# Nanobody recognition of a DUF721 domain-containing protein

Target, a DUF721 domain-containing protein from Cytophagales: MAGYNKKGSKRNAGISTLKDSIQEMFKEFKLDAKYKETELIKSWPELMGPMIAKRTTKVFIKDKKMFVKLNSAPLKRELSMSRSKILALFHQKFGEILIEDIVFL

Starting nanobody, numbered sequentially along the chain: QVQLAESGGGLVQPGGSLRLSCSASGGTDFIAAMGWYRQAPGKQRELVASIFLLVSRLTNYADSVKGRFTISRDNVEKRVYLEMNNLKPEDTAVYYCNAQRLGVNYWGQGTQVTVSS

All structures and binding changes described here were predicted by a model, and none was measured.

1. The first candidate combined Ile51Thr and Leu54Ile in CDR2. It was more likely to bind, by the model, and became the reference. The starting nanobody had no reliable pose, but now its Ile54 packed against target Lys85 and Leu89 and made a backbone hydrogen bond to target Ser82. Thr51 had no consistent target contact, although the two replacements' contributions could not be separated.

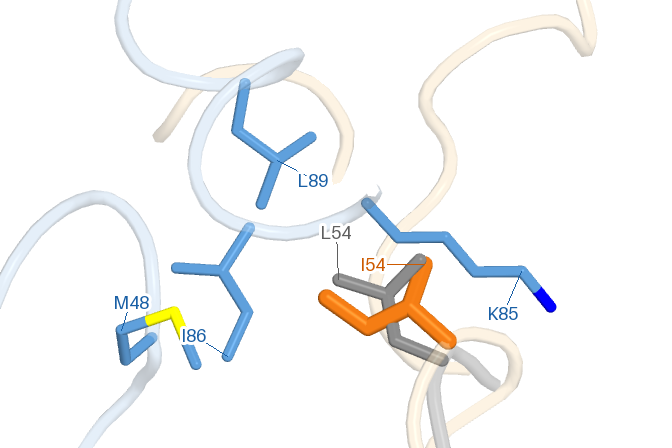
Leu54Ile near target Met48, Lys85, Ile86 and Leu89, with the old side chain gray, the new one orange and target residues blue. In every panel, a dashed line is a polar contact in that particular model; the text goes by what most predictions agree on, which may be fewer bonds.

2. Ala32His in CDR1, together with Ile54Val in CDR2, was computed to be unfavorable. In the reference, Ala32 had grazed target Leu47 and Leu89, and Ile54 had packed on that same Leu89. The candidate could not be placed reliably. A larger, polar histidine beside the leucines or a shorter side chain at 54 might have been responsible.

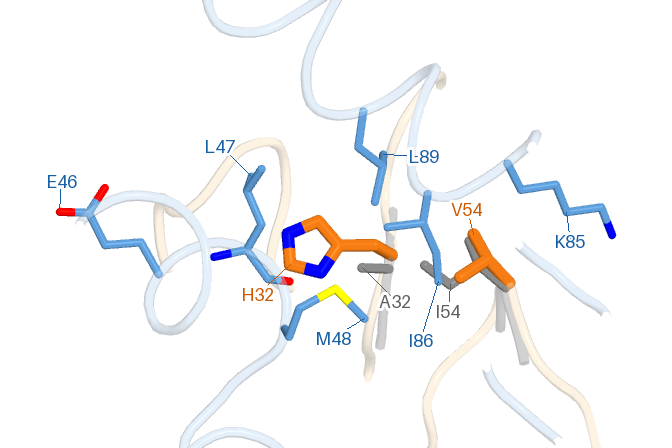
Ala32His and Ile54Val near target Leu47, Met48, Lys85 and Leu89.

3. With Gly103Lys in CDR3, the nanobody was expected to be a much weaker binder. The glycine had lightly touched target Glu46 and Leu47. Lysine might seem a natural partner for that glutamate, but no dependable pose emerged in this background, leaving no contacts to explain the loss.

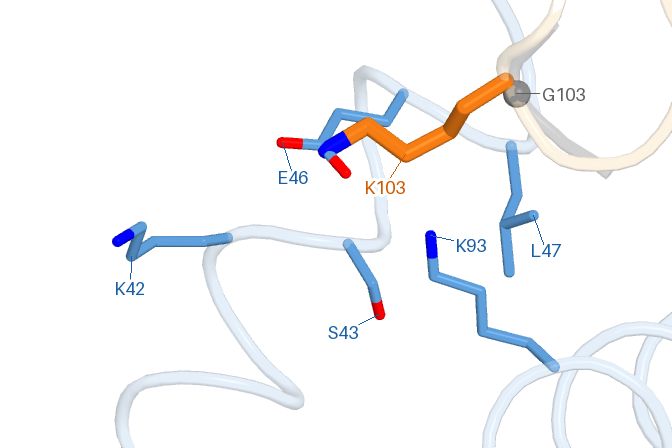
Gly103Lys, laid onto the reference pose, near target Glu46, Leu47 and Lys93.

4. Phe52Asp in CDR2 was computed to be favorable and was carried forward. The phenylalanine had packed against target Met48, Met51 and Ile52, whereas aspartate only brushed the last two. Binder Val55 moved from target Glu78 onto Met48 and Ile86, while binder Ile54 lost its bond to target Ser82 and binder Leu58 left target Ile52. Aspartate is a poor match for a hydrophobic patch, so the benefit more plausibly came from letting the loop settle differently.

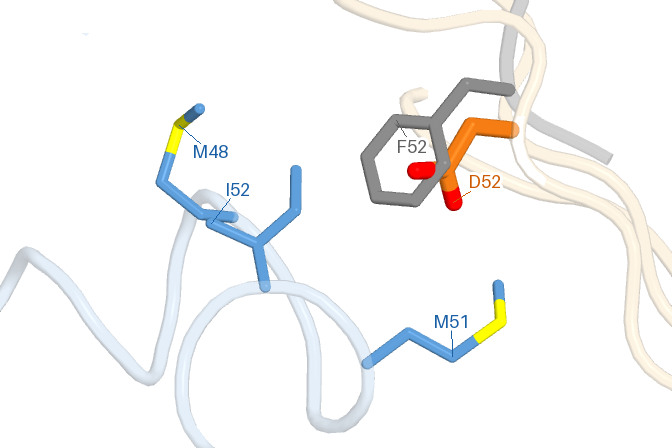
Phe52Asp beside target Met48, Met51 and Ile52.

5. Leu58Gln in CDR2 made the candidate far less likely to bind, by the model. Leucine had rested on target Met51. The glutamine found no lasting contact, and the nanobody adopted a different pose. This suggested that the nonpolar pairing of leucine and methionine helped hold the binding orientation.

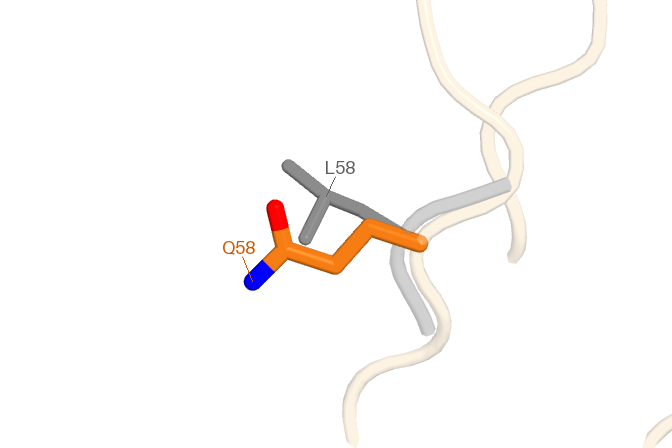
Leu58Gln, with the old binder laid onto the new pose and no target residue near enough to draw.

6. The candidate carrying Ser56Gly in CDR2 was expected to be a stronger binder and became the reference. Serine had only skimmed target Ile52, Leu75 and Glu78, and glycine made no regular contact. Elsewhere, binder Ala32 and Ile54 gained packing on target Met48, and binder Leu53 gained a backbone hydrogen bond to target Lys85, while binder Val55 left target Met48 and Ile86. Glycine's backbone freedom may have allowed its neighbors a better fit.

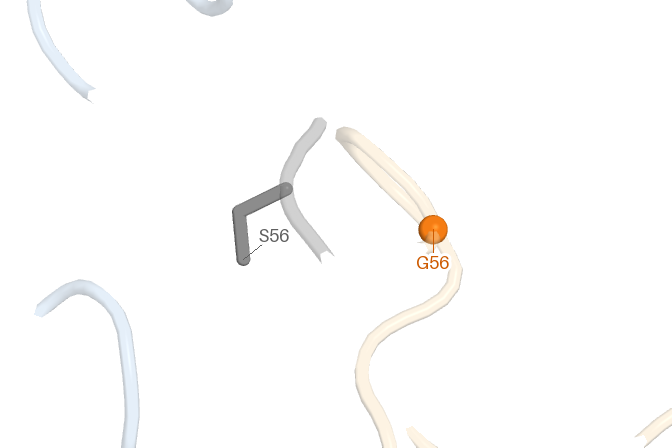
Ser56Gly, with the old binder laid onto the new pose and no target residue within drawing range.

7. Ser50Asn in CDR2 was computed to be about neutral and was not retained. Serine had barely reached target Met51, and the larger asparagine packed against it. A polar amide presumably had little to gain from closer contact with a methionine.

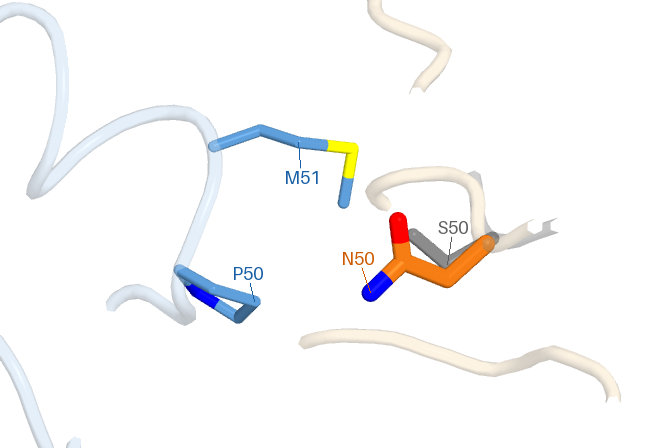
Ser50Asn beside target Pro50 and Met51.

8. After Ala32Val in CDR1, the nanobody was about as likely to bind, by the model, and the reference stood. Alanine had packed on target Met48, while valine packed on target Leu89 instead. Binder Val55 also lost its packing on target Leu75, as did binder Arg57 on target Glu78. Position 32 apparently accepted either small hydrophobic residue, exchanging one nonpolar partner for another.

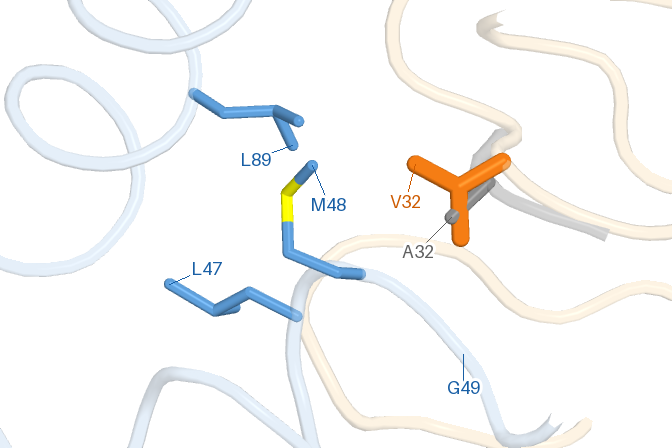
Ala32Val near target Leu47, Met48 and Leu89.

9. A weaker binder was expected from Arg57Pro in CDR2. Arginine had both packed against target Glu78 and formed a salt bridge with it, and proline kept no stable target contact. Proline also restricts the backbone and lacks an amide hydrogen, so the cost could have come from a disturbed loop rather than from the missing charge.

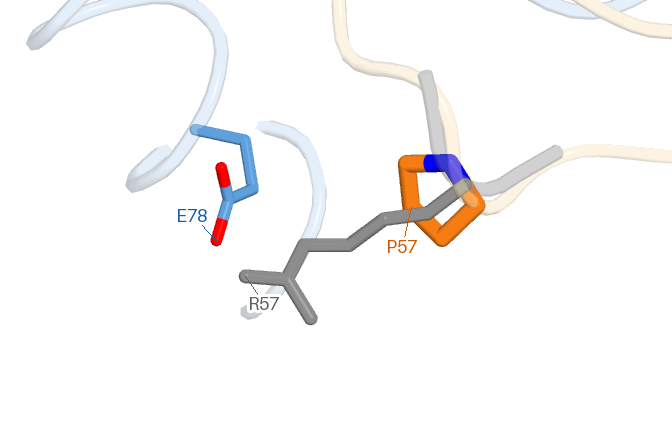
Arg57Pro beside target Glu78.

10. Val55Tyr in CDR2 was computed to be strongly unfavorable. Valine had nestled against Leu75, Glu78 and Leu79 on a helical stretch of the target, but tyrosine kept only Glu78. Binder Leu53 and Ile54 both lost their backbone hydrogen bonds to target Lys85, and binder Arg57 lost its packing on Glu78. The ring was probably too bulky for the site and displaced the surrounding loop.

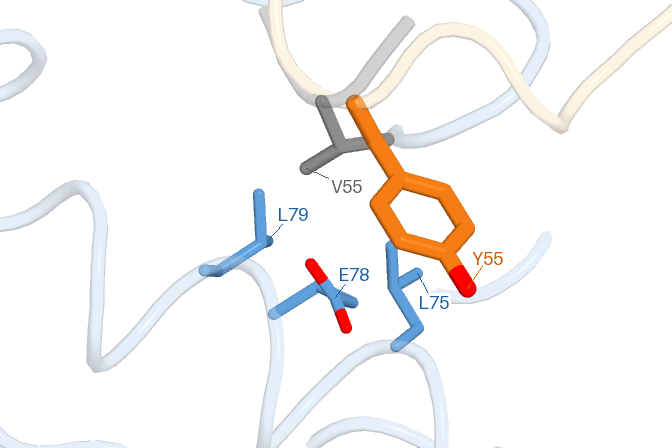
Val55Tyr against target Leu75, Glu78 and Leu79.

11. Phe30Ile in CDR1 left the candidate less likely to bind, by the model. The phenylalanine had spanned target Ala88, Leu89 and Gln92, whereas isoleucine reached only Leu89. Binder Gln100 gained packing on target Pro50, but binder Asn60 left target Met51, and binder Leu102 lost its packing on target Gln92 and its backbone hydrogen bond to target Lys93. A broad ring seemed to cover this helix surface better than a branched chain.

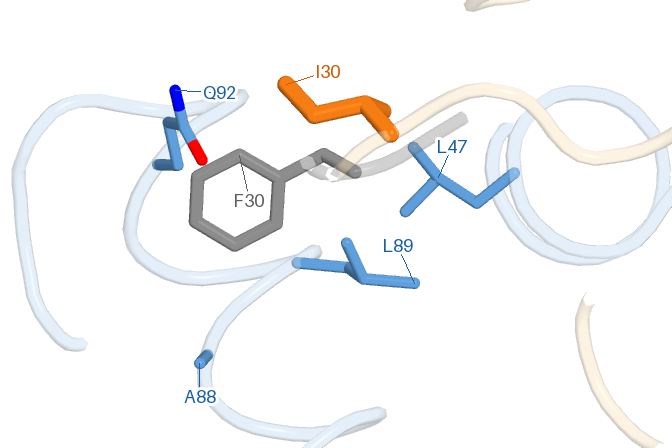
Phe30Ile near target Leu47, Ala88, Leu89 and Gln92.

12. Arg57Asn in CDR2 gave a candidate expected to bind about as well as the reference, which was kept. Asparagine barely touched target Glu78, giving up arginine's packing and salt bridge. The ion pair therefore appeared dispensable, as solvent-exposed pairs often are. The earlier proline penalty was more plausibly a backbone effect.

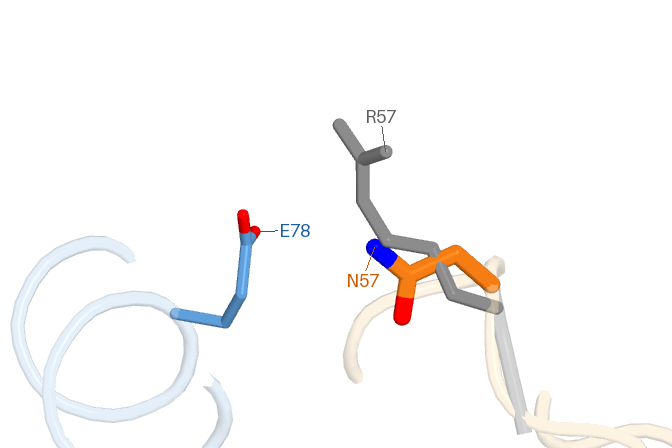
Arg57Asn beside target Glu78.

13. Thr51Ile and Leu58Lys, both in CDR2, were together computed to be highly unfavorable. Thr51 had lightly touched target Met51 and Leu58 had packed on it, but the candidate had no trustworthy pose. The result was consistent with a need for a nonpolar residue at 58, as Leu58Gln had suggested. However, restoring the starting isoleucine at 51 could also have contributed.

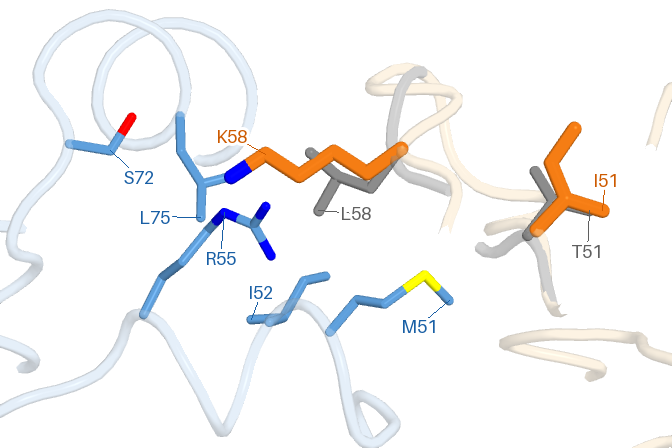
Thr51Ile and Leu58Lys, laid onto the reference pose, near target Met51, Ile52 and Arg55.

14. Leu102Ser in CDR3 left the likelihood of binding essentially unchanged, by the model, and was not adopted. Leucine had packed on target Leu47, Gln92 and Lys93, with a backbone hydrogen bond to Lys93, while serine merely grazed target Glu46 and Lys93. CDR1 may have compensated: binder Phe30 shifted from target Ala88 onto Leu47 and Lys93, and binder Asp29 gained a hydrogen bond to Gln92. Binder Val55 and Asn60 lost their packing on target Leu75 and Met51, respectively.

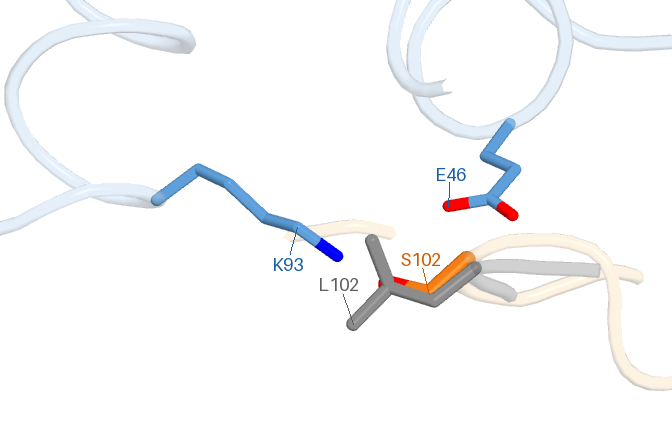
Leu102Ser near target Glu46 and Lys93, with the old binder laid onto the new pose.

15. Pairing Ile54Phe in CDR2 with Leu102Met in CDR3 produced a candidate expected to be a weaker binder. Phe54 kept the backbone hydrogen bond to target Lys85 but packed on Lys85 and Leu89 in place of target Met48 and Ile52. Met102 traded target Leu47 for Leu89, kept Gln92 and Lys93, and lost the backbone bond to Lys93. Binder Leu58 gained target Arg55, while binder Leu53 lost its bond to Lys85 and binder Val55 left target Leu75. Neither replacement could be blamed alone.

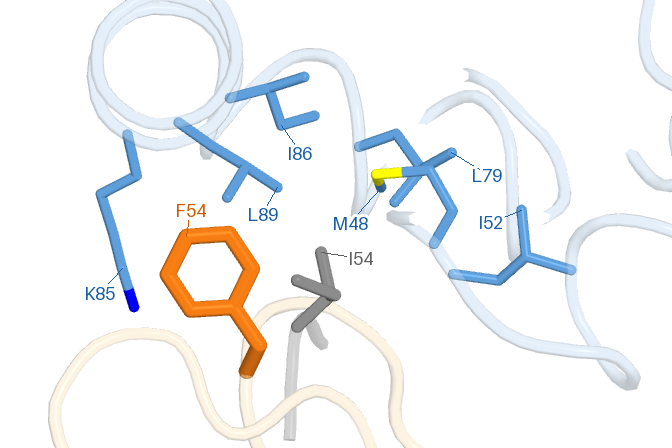
Ile54Phe near target Met48, Ile52, Lys85 and Leu89.

16. Leu53Val in CDR2, combined with Gly103Lys in CDR3, was computed to be favorable, and the candidate became the reference. Val53 only brushed target Lys85, losing leucine's backbone hydrogen bond. Lys103 packed against target Glu46, which glycine had barely touched, though no salt bridge was seen. Binder Asp29 gained a hydrogen bond to target Gln92, binder Phe30 moved from target Ala88 onto Leu47 and Lys93, and binder Val55 left target Leu75 and Leu79. Gly103Lys alone had been strongly unfavorable in the third candidate, so its effect seemed to depend on context, whether Val53 or the intervening replacements at 52 and 56.

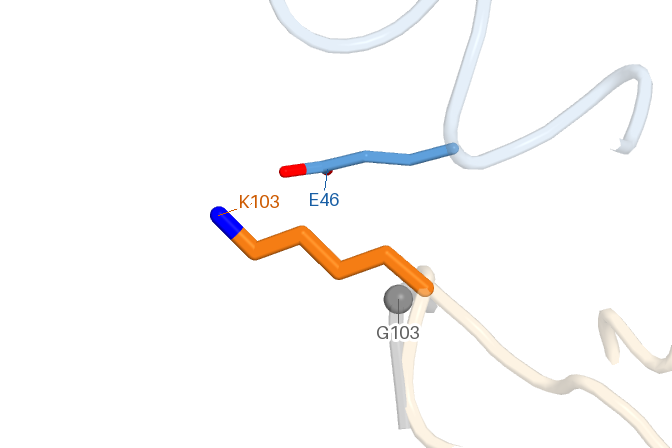
Gly103Lys beside target Glu46, with the old binder laid onto the new pose.

This last reference was the best design overall. It carried Ile51Thr, Phe52Asp, Leu53Val, Leu54Ile, Ser56Gly and Gly103Lys, had a confidently predicted interface, and was far more likely to bind than the starting nanobody, by the model.

Final nanobody: QVQLAESGGGLVQPGGSLRLSCSASGGTDFIAAMGWYRQAPGKQRELVASTDVIVGRLTNYADSVKGRFTISRDNVEKRVYLEMNNLKPEDTAVYYCNAQRLKVNYWGQGTQVTVSS

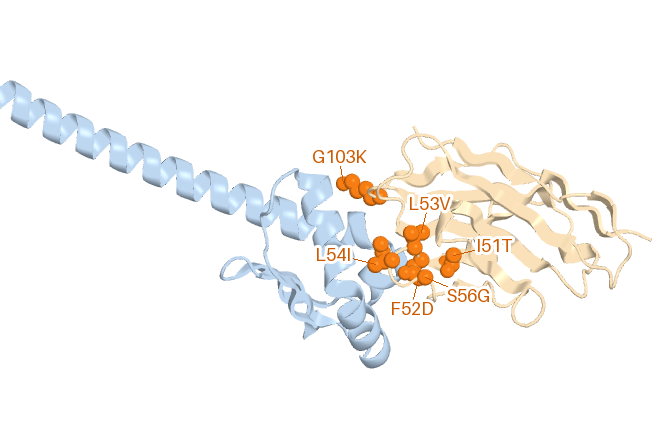
The final complex, with the target pale blue, the binder pale orange and side chains that differ from the start shown as orange spheres.

Against this target, the predictions favored well-sized hydrophobic side chains on a largely helical surface. In CDR1, they favored an aromatic ring at binder position 30, covering target Leu47, Leu89, Gln92 and Lys93, and a small nonpolar residue at 32, near target Met48. In CDR2, the preferred set was isoleucine at 54 against target Met48 and Ile52, a compact valine at 55 beside target Glu78, and leucine at 58 on target Met51. Aspartate at 52 and glycine at 56 appeared to help by letting these neighbors settle.

Other contacts completed the interface: binder Asp29 with target Gln92, binder Ala33 and Gln100 with target Pro50, and binder Leu102 and Lys103 with target Glu46. Binder position 57 tolerated asparagine and 102 tolerated serine, while lysine at 103 was favored only alongside the final CDR2. The predictions argued against a bulky ring at 55, proline at 57, a polar side chain at 58 and trading the ring at 30 for a smaller branched chain.